# Reshaping a minibinder against a PAH dioxygenase small subunit

The starting design was a minibinder of 74 residues in four helices, and it had no reliably predicted position on its target, the small subunit of a PAH dioxygenase from Halobacteria.

Target sequence: MSSLSVTETATPVDPETQHSIEQFLYREADLLDGFELEEWLTLLDEDIQLEVPIRVARHPGSERPEFSETTNYLKEDYEMLRERVGRLEKEYAWSENPRSRIRHVIGNVRVIESTDTELTVANNQHVFRSYGDTADHDLLSAQRHTVLRRPDEDGDGFSIGHRTVYLDHTILNTKNLTLPLL

Starting design: SEKEAAMELYRRVQDHIDEVTPEDILREALDFMKRHGLEDREDYIREGFEELMNNGLSKQFILDVLIQRIYNLL

Predicted structure:
């Protein structure tokens, strides 16, 4: 499935499944906000791909897509994410400065595709980051498309098989914009 | 810090953006990675560069993407 278009409609699921998807995404956000990154890794499939495509600046009248289909700011697999978690854990343990504070706000959760084994879920997200004792902050605005693998007979819940993060920013703030695991 | 060093690399290349080639930008990025013990991820940087070149993106985009990728590896 290509990126979500403005004409694409949500695929309704029963309310119990919708609730479970929302609770999963809220739990994930809690883990990231609480810096429980090793536990966060347990939510990922080992074949995960995390992509952050470049938002293409458009001039008036352009018919080009809003996002590049081939070029990404980030394209990371499980091993890269695991290694980044390790580096973040080390940085946190050794930092003499106050740790930055992260807050994910998850909303507008919609199932856009459903199969026997997977759910493709769109949601809007704001990630706020503050820096210790300063007034400095970052706000990241995005829509995400997440492929959730349904739990099987023995599974403990959903897992993340693929995620694409569609940023509302064309130019990223280079000043200390670490996007811990979006 | 290593993250500060990455931002210094960004600023230095930015100051000379009109004077460097896309290949110079890649070379600077890879040299930085070797100095900082990231040589096992050079393919990630080279793939990013090739994607950007194949899509005809500007030297500024190339610099922004490669440095962002390095920053996230640190």
């Amino acid at each position: 499935m290509s990126s979500l278009s403005v004409t694409e409609t949500a695929t309704p699921v029963d309310p119990e499944t919708q609730h479970s998807i929302e609770q999963f995404l809220y739990r994930e956000a809690d883990l990231l906000d609480g810096f429980e990154l090793e536990e966060w890794l347990t939510l990922l499939d080992e074949d995960i791909q995390l992509e952050v495509p470049i938002r293409v600046a458009r001039h008036p009248g352009s018919e080009r897509p809003e996002f590049s289909e081939t070029t990404n700011y980030l394209k990371e697999d499980y091993e890269m994410l695991r290694e980044r978690v390790g580096r973040l854990e080390k940085e946190y343990a050794w930092s003499e400065n106050p740790r930055s504070r992260i807050r994910h706000v998850i909303g507008n959760v919609r199932v856009i595709e459903s199969t026997d084994t997977e759910l493709t879920v769109a949601n809007n997200q704001h990630v706020f980051r503050s820096y210790g004792d300063t007034a400095d902050h970052d706000l990241l605005s995005a829509q995400r498309h997440t492929v959730l693998r349904r739990p099987d007979e023995d599974g403990d819940g959903f897992s993340i098989g693929h995620r694409t993060v569609y940023l509302d920013h064309t130019i990223l703030n280079t000043k200390n914009l670490t996007l811990p695991l979006l | 810090s290593e993250k500060e060093a990455a931002m210094e690399l960004y600023r230095r290349v930015q100051d000379h953006i009109d004077e460097v080639t896309p290949e110079d930008i890649l070379r600077e990025a890879l040299d930085f990675m070797k100095r900082h013990g990231l040589e096992d991820r050079e393919d990630y940087i080279r793939e990013g560069f090739e994607e950007l070149m194949n899509n005809g993106l500007s030297k500024q985009f190339i610099l922004d993407v490669l440095i962002q990728r390095i920053y996230n590896l640190l």

Every structure and every effect on binding described here was computed, and none was measured. Each variant was made from the best design so far, the baseline, and compared with it. Changes always refer to the binder.

## D24E and N72Q

The first variant combined D24E in helix 2 with N72Q in helix 4, and it ranked lower. Each change lengthened a side chain by one methylene while keeping its chemistry, an acid in one case and an amide in the other. Neither design had a dependable placement, so contacts could not explain the drop. The starting design remained the baseline.

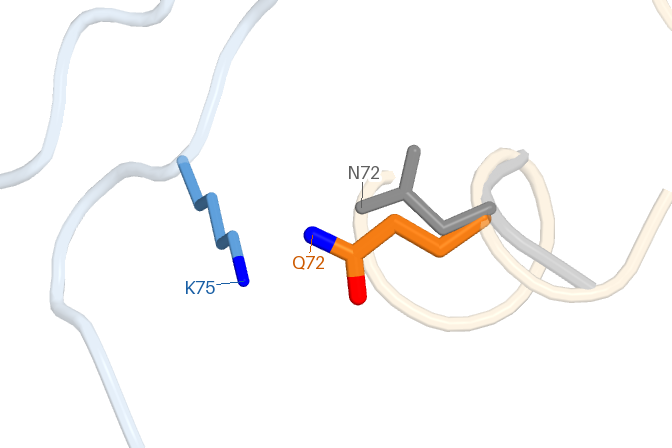
N72Q near target Lys75, with the old binder laid onto the new pose; the old side chain is gray, the new one orange and target residues blue. Only one of the repeated predictions is pictured each time, with dashes for its possible hydrogen bonds; a bond that most other predictions lack is treated as absent in the text.

## E51F and L52A

Changing neighbours in helix 3, E51F and L52A, was predicted to impair binding. An acid became an aromatic ring, and a leucine shrank to a methyl group. The binder's position stayed uncertain, the two effects could not be separated, and both changes were dropped.

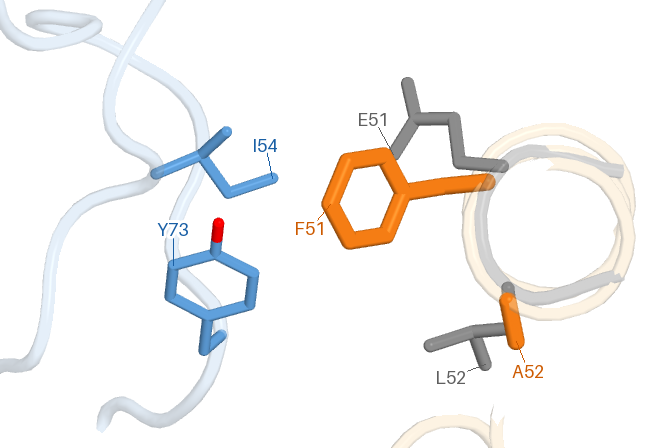
E51F and L52A with target Ile54 and Tyr73, the old binder superimposed on the new pose.

## E51R

On its own, E51R also ranked lower. It reversed the charge at this helix 3 position, but the binder still found no convincing site, so no particular interaction could be blamed. The baseline kept Glu51.

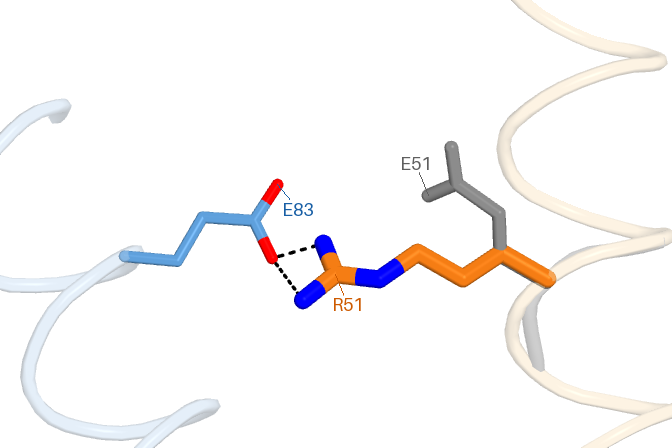
E51R beside target Glu83, with the old binder aligned to the new pose.

## Y44L, Y71L and L74K

Together, Y44L, Y71L and L74K were predicted to be deleterious. Tyrosines in helices 3 and 4 lost their rings and hydroxyls, and the terminal residue gained a positive side chain. There were no trustworthy contacts to compare, and the variant was set aside.

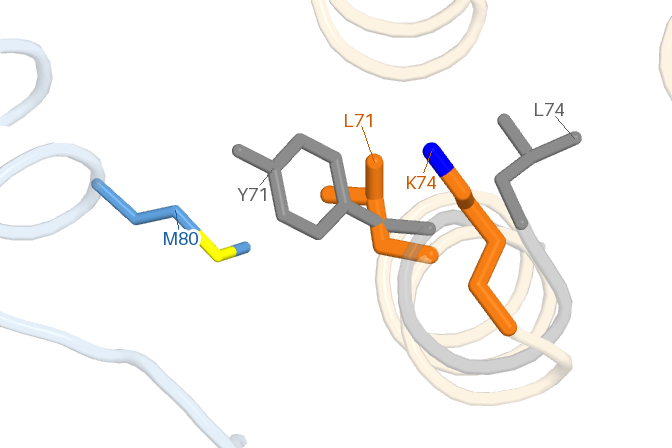
Y71L and L74K with target Met80, the old binder overlaid on the new pose.

## K3L, M7E and L73F

A variant carrying K3L and M7E in helix 1 and L73F in helix 4 ranked below the baseline. Helix 1 lost a positive charge and gained a negative one, while helix 4 acquired a bulkier hydrophobic group. Docking remained ambiguous, and none of these changes was kept.

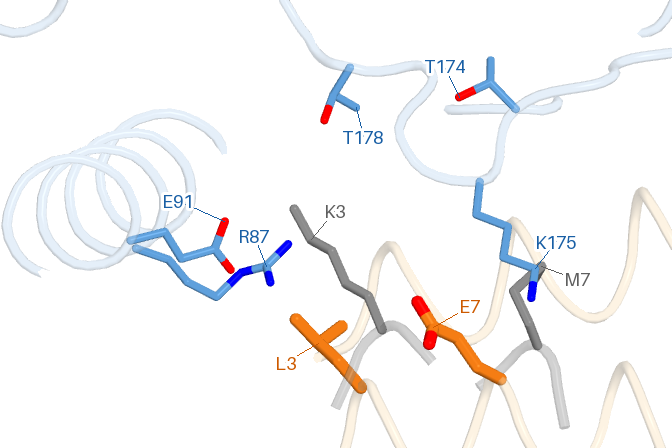
M7E and K3L with target Arg87, Glu91, Thr174, Lys175 and Thr178.

## Y44Q

The single change Y44Q was predicted to be neutral. It replaced an aromatic side chain in helix 3 with a flexible amide. Because neither version settled on the target, this said little about what the ring might offer in an interface. Tyr44 stayed in the baseline.

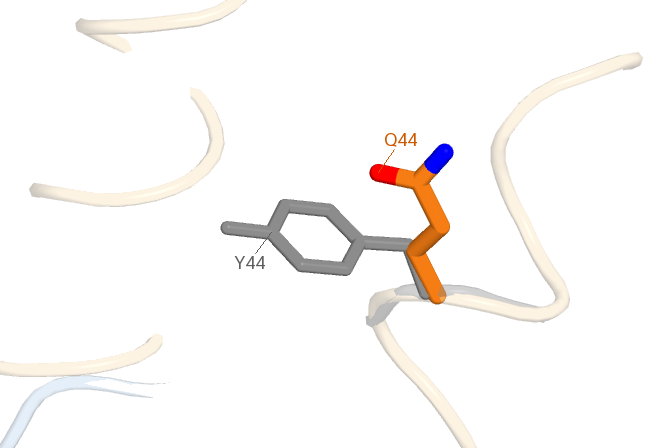
Y44Q, with the old binder laid onto the new pose and no target residue close enough to draw.

## K3N and L73E

Pairing K3N in helix 1 with L73E in helix 4 was predicted to impair binding. Both changes made the binder more negative, one by removing a lysine and the other by introducing an acid. With its location unresolved, the cause was unclear, and the starting design stood.

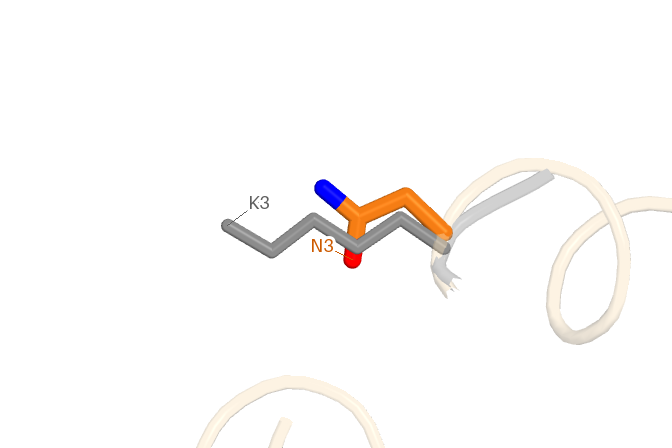
K3N, with the old binder aligned to the new pose and no target residue within drawing range.

## D40R, E51D and Q68T

The combination of D40R, E51D and Q68T ranked far higher, and the binder now took up a well-defined position. Arg40, in the loop before helix 3, formed salt bridges with Glu79 and Glu83 on a target helix. Asp51 in helix 3 only grazed the target's loop residues Thr70 and Thr71. In helix 4, Thr68 rested against target Leu74 and Ile171.

The chemistry offered plausible reasons. An aspartate at position 40 would probably have been repelled by that acidic patch, and threonine presents a methyl group to hydrophobic neighbours where glutamine extends a polar amide. Since the changes arrived together, none could claim the gain alone. All three entered the new baseline.

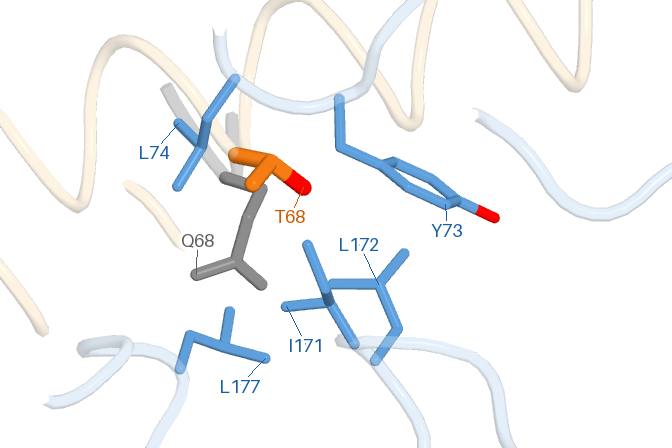
Q68T among target Tyr73, Leu74, Ile171, Leu172 and Leu177.

## R40K, E47D and D51L

With R40K, E47D and D51L, the modelled interface deteriorated sharply. Lys40 did not maintain the arginine's salt bridges to target Glu79 and Glu83, and Asp47 in helix 3 lost the bridge that Glu47 had made to target Lys75. Leu51 lay against target Ile54 and Tyr73, and the binder as a whole sat differently.

Keeping the charges had therefore not kept the charge pairs. The shorter side chains may have lacked reach, or the leucine may have drawn the binder toward a different hydrophobic contact. The baseline was retained.

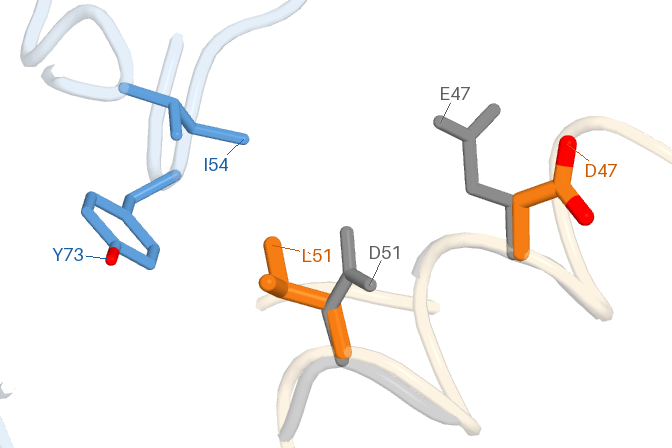
D51L and E47D with target Ile54 and Tyr73, the old binder superimposed on the new pose.

## N55E and F61D

Introducing N55E in helix 3 and F61D in helix 4 was predicted to improve binding. Asn55 had hydrogen-bonded to target Thr70 and leaned on Thr71, whereas Glu55 hydrogen-bonded to Ser68, Thr70 and Thr71. A carboxylate on a longer arm plausibly suited this hydroxyl-rich loop. Asp61 preserved the phenylalanine's contact with target Ile54 and added a salt bridge to target Arg58.

Elsewhere, binder Lys3 paired with target Glu91, and binder Asp51 and Leu57 settled against target Thr71 and Val56, respectively. Binder Val65 lost contact with target Ile54. Both changes were carried forward, their separate contributions unknown.

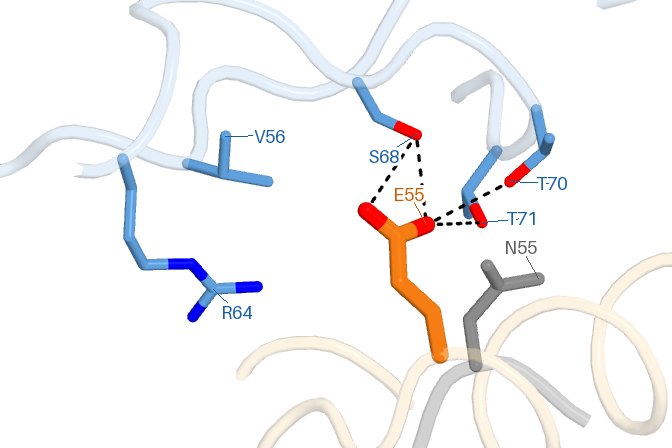
N55E with target Val56, Arg64, Ser68, Thr70 and Thr71.

## R41H, D51L and T68M

The set R41H, D51L and T68M was predicted to be strongly deleterious. In the baseline, the loop residue Arg41 had lain against target Met80 and formed a salt bridge with Glu83. Binder Asp51 had contacted target Thr71, and binder Thr68 had met target Tyr73 and Leu74.

The variant could no longer be placed with confidence and was discarded. D51L had now appeared in two large setbacks, which made it suspect, although both times it had company.

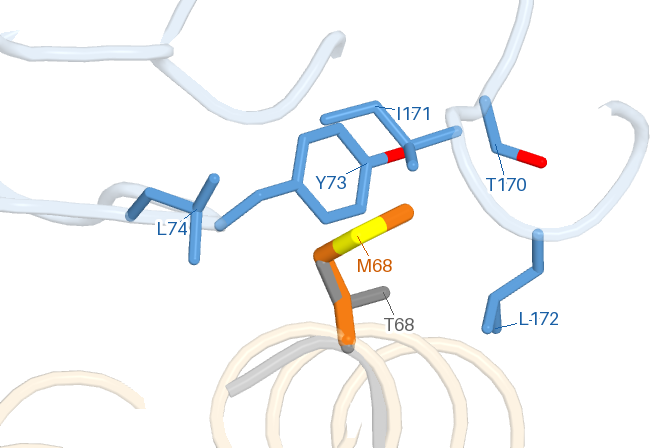
T68M with target Tyr73, Leu74, Thr170, Ile171 and Leu172, the variant laid onto the earlier design's pose.

## R40H, L57Y and N72Y

The variant with R40H, L57Y and N72Y ranked lower. His40 offered target Glu83 a hydrogen bond in place of a salt bridge. In the loop after helix 3, Tyr57 hydrogen-bonded to target Ser68 and Thr71 but gave up the leucine's packing against Ile54 and Val56. In helix 4, Tyr72 still touched target Leu74 and Arg84 and also reached Ile171, but the backbone hydrogen bond to Arg87 disappeared.

Nearby contacts shifted too: binder Leu52 moved from target Thr71 to Ile54, and binder Glu55 lost its hydrogen bond to target Ser68. The larger rings may have disturbed an existing fit more than their new contacts repaid. The baseline did not change.

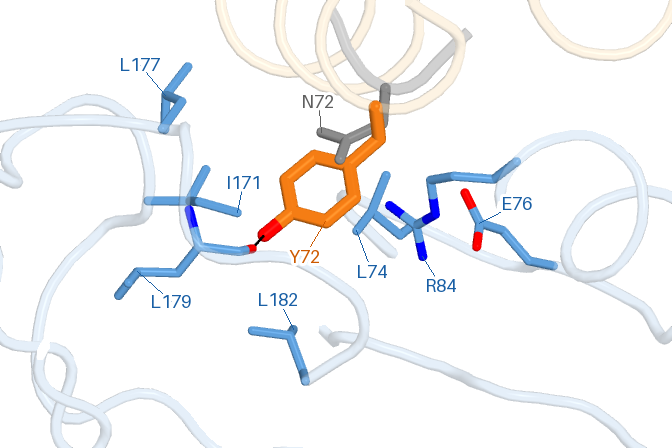
N72Y with surrounding target residues, including Leu74, Glu76, Arg84 and Ile171.

## L52A

With L52A alone, the modelled interface improved. Leu52 in helix 3 had pressed against target Thr71, which the alanine scarcely reached. Binder Leu57 also lost contact with target Val56, as did binder Val65 with target Tyr73.

These losses did not explain the gain, though less bulk may have let the helix sit more comfortably beside the target loop. The same change had ranked lower alongside E51F, but in a binder without a settled position, so any benefit seemed to depend on context. Ala52 joined the baseline.

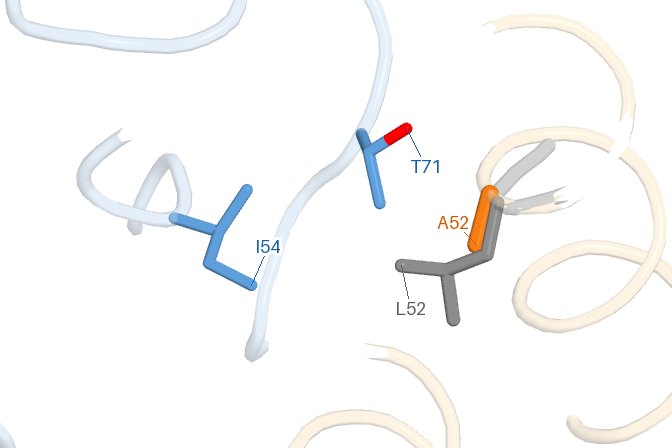
L52A beside target Ile54 and Thr71.

## Y44F, Y71I and N72L

Making Y44F, Y71I and N72L together was predicted to impair binding severely. Binder Tyr44 had hydrogen-bonded to the backbone of target Lys75 while lying against Lys75 and Met80. Phenylalanine, lacking the hydroxyl, touched target Leu74 instead. Binder position 71 switched from target Thr178 to Leu172. Binder Leu72 retained contact with target Leu74 but lost the hydrogen bonds to Arg84 and Arg87.

The disturbance spread, separating binder Arg40 from target Glu83, Arg41 from target Met80, and Thr68 from target Leu74. Every change had removed a polar group, which suggested that directional hydrogen bonds helped hold the binder in register. None was adopted.

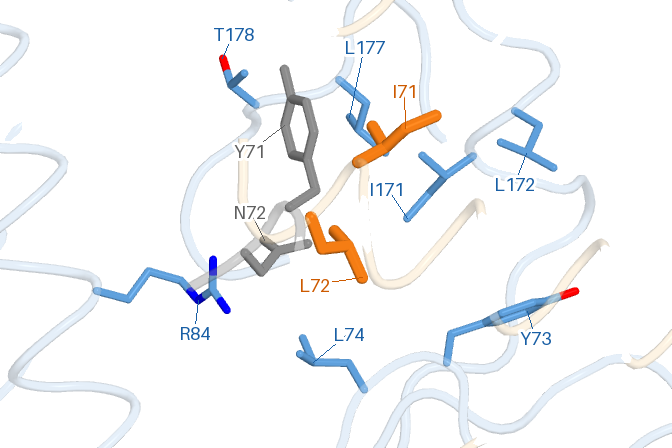
N72L and Y71I with target residues including Leu74, Arg84, Leu172 and Thr178.

## R40V

R40V ranked about level with the baseline. The salt bridge to target Glu83 vanished, and valine found no lasting partner. That bridge was apparently dispensable in this design, perhaps because binder Arg41 also engaged Glu83. With no gain predicted, Arg40 stayed.

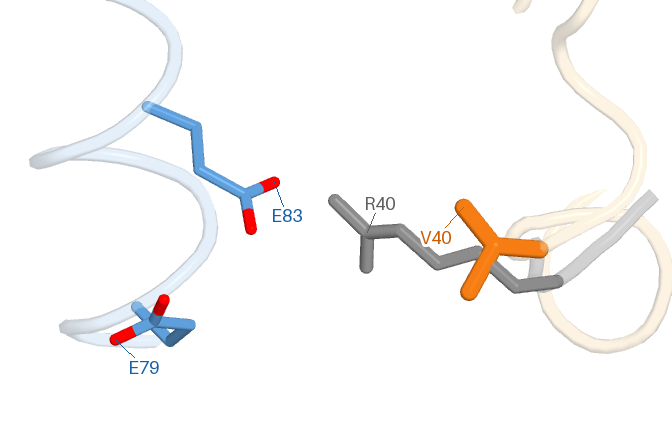
R40V with target Glu79 and Glu83.

## M53R

The change M53R in helix 3 was predicted to be neutral. Neither methionine nor arginine made a persistent contact with the target, consistent with a position outside the interface that could tolerate a charge. The baseline kept Met53.

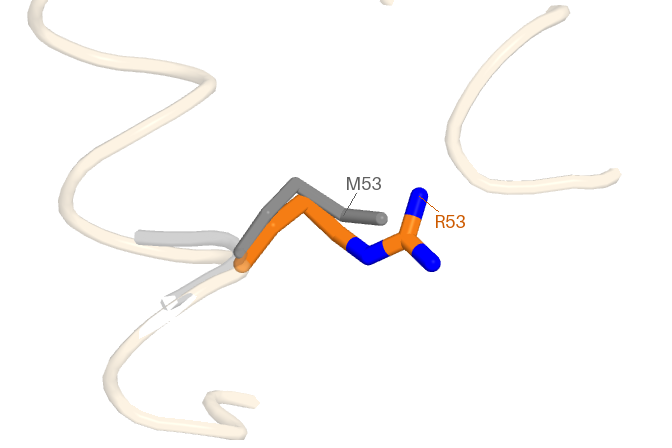
M53R, with no target residue near enough to be shown.

## T68M

By itself, T68M left the ranking essentially unchanged. Methionine in helix 4 kept the threonine's contacts with target Tyr73, Leu74 and Ile171 and lost the one with Leu177. This largely hydrophobic patch seemed to accept either side chain. The result also pointed toward R41H, D51L or a combined effect as the cause of the earlier setback involving T68M, although the baseline had since gained Ala52. Thr68 was retained.

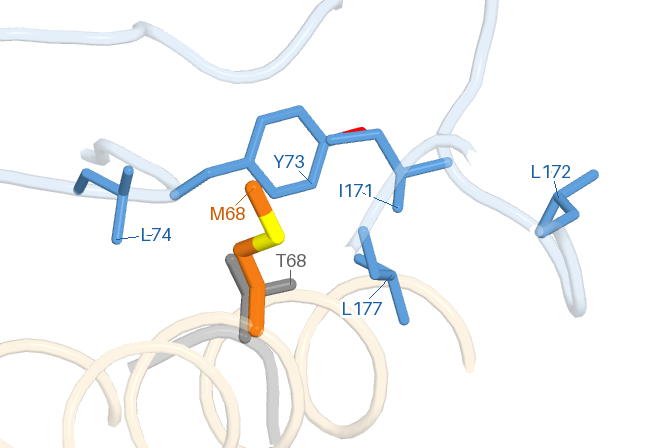
T68M among target Tyr73, Leu74, Ile171, Leu172 and Leu177.

## The design with D40R, E51D, L52A, N55E, F61D and Q68T

The best design overall carried these six changes. It ranked far higher than the start and had a confidently predicted interface.

Final design: SEKEAAMELYRRVQDHIDEVTPEDILREALDFMKRHGLERREDYIREGFEDAMNEGLSKQDILDVLITRIYNLL

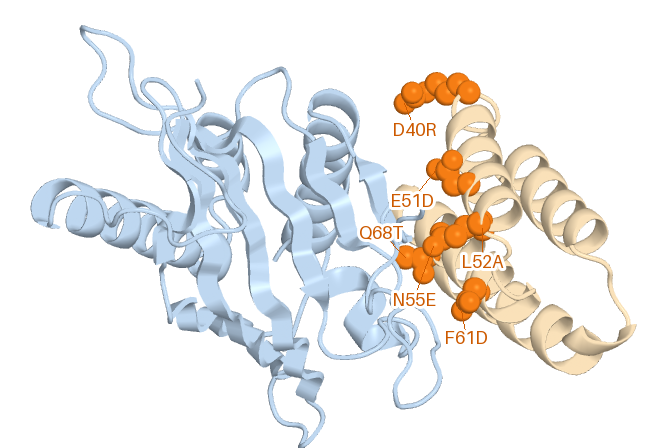
The whole final complex, with the target pale blue, the binder pale orange and the side chains that differ from the start as orange spheres.

## What the predictions favored for this target

The predictions favored hydrophobic packing bordered by well-placed polar groups. Helix 4 supplied much of the packing, with Thr68 against target Tyr73, Leu74, Ile171 and Leu177, where methionine served about equally well. Binder Asp64 and Tyr71 extended this surface to target Leu172 and Thr178. From helix 1, Met7 and Tyr10 met target Thr174 and Leu172, while Lys3 paired with target Glu91.

Around that patch, the preferred side chains could form hydrogen bonds or charge pairs. Binder Tyr44 and Glu47 engaged the backbone and charge of target Lys75, binder Arg69 reached the backbone of target Asn72 and Tyr73, and binder Asn72 bonded to target Arg84 and Arg87. Binder Arg41 met target Met80 and Glu83, while its neighbour Arg40 was replaceable by valine.

Facing the target's Ser68, Thr70 and Thr71, the favored arrangement was glutamate at 55, aspartate at 51 and a small residue at 52, with binder Leu57 and Asp61 against target Ile54 nearby. Of the retained changes, only L52A had its predicted benefit isolated.

The predictions argued against combinations that placed leucine at 51, shortened the side chains at 41 or 47, put tyrosines at 57 and 72, or stripped the polar groups from 44, 71 and 72. Each of those warnings came from grouped changes, so it applied more firmly to the combination than to any single residue.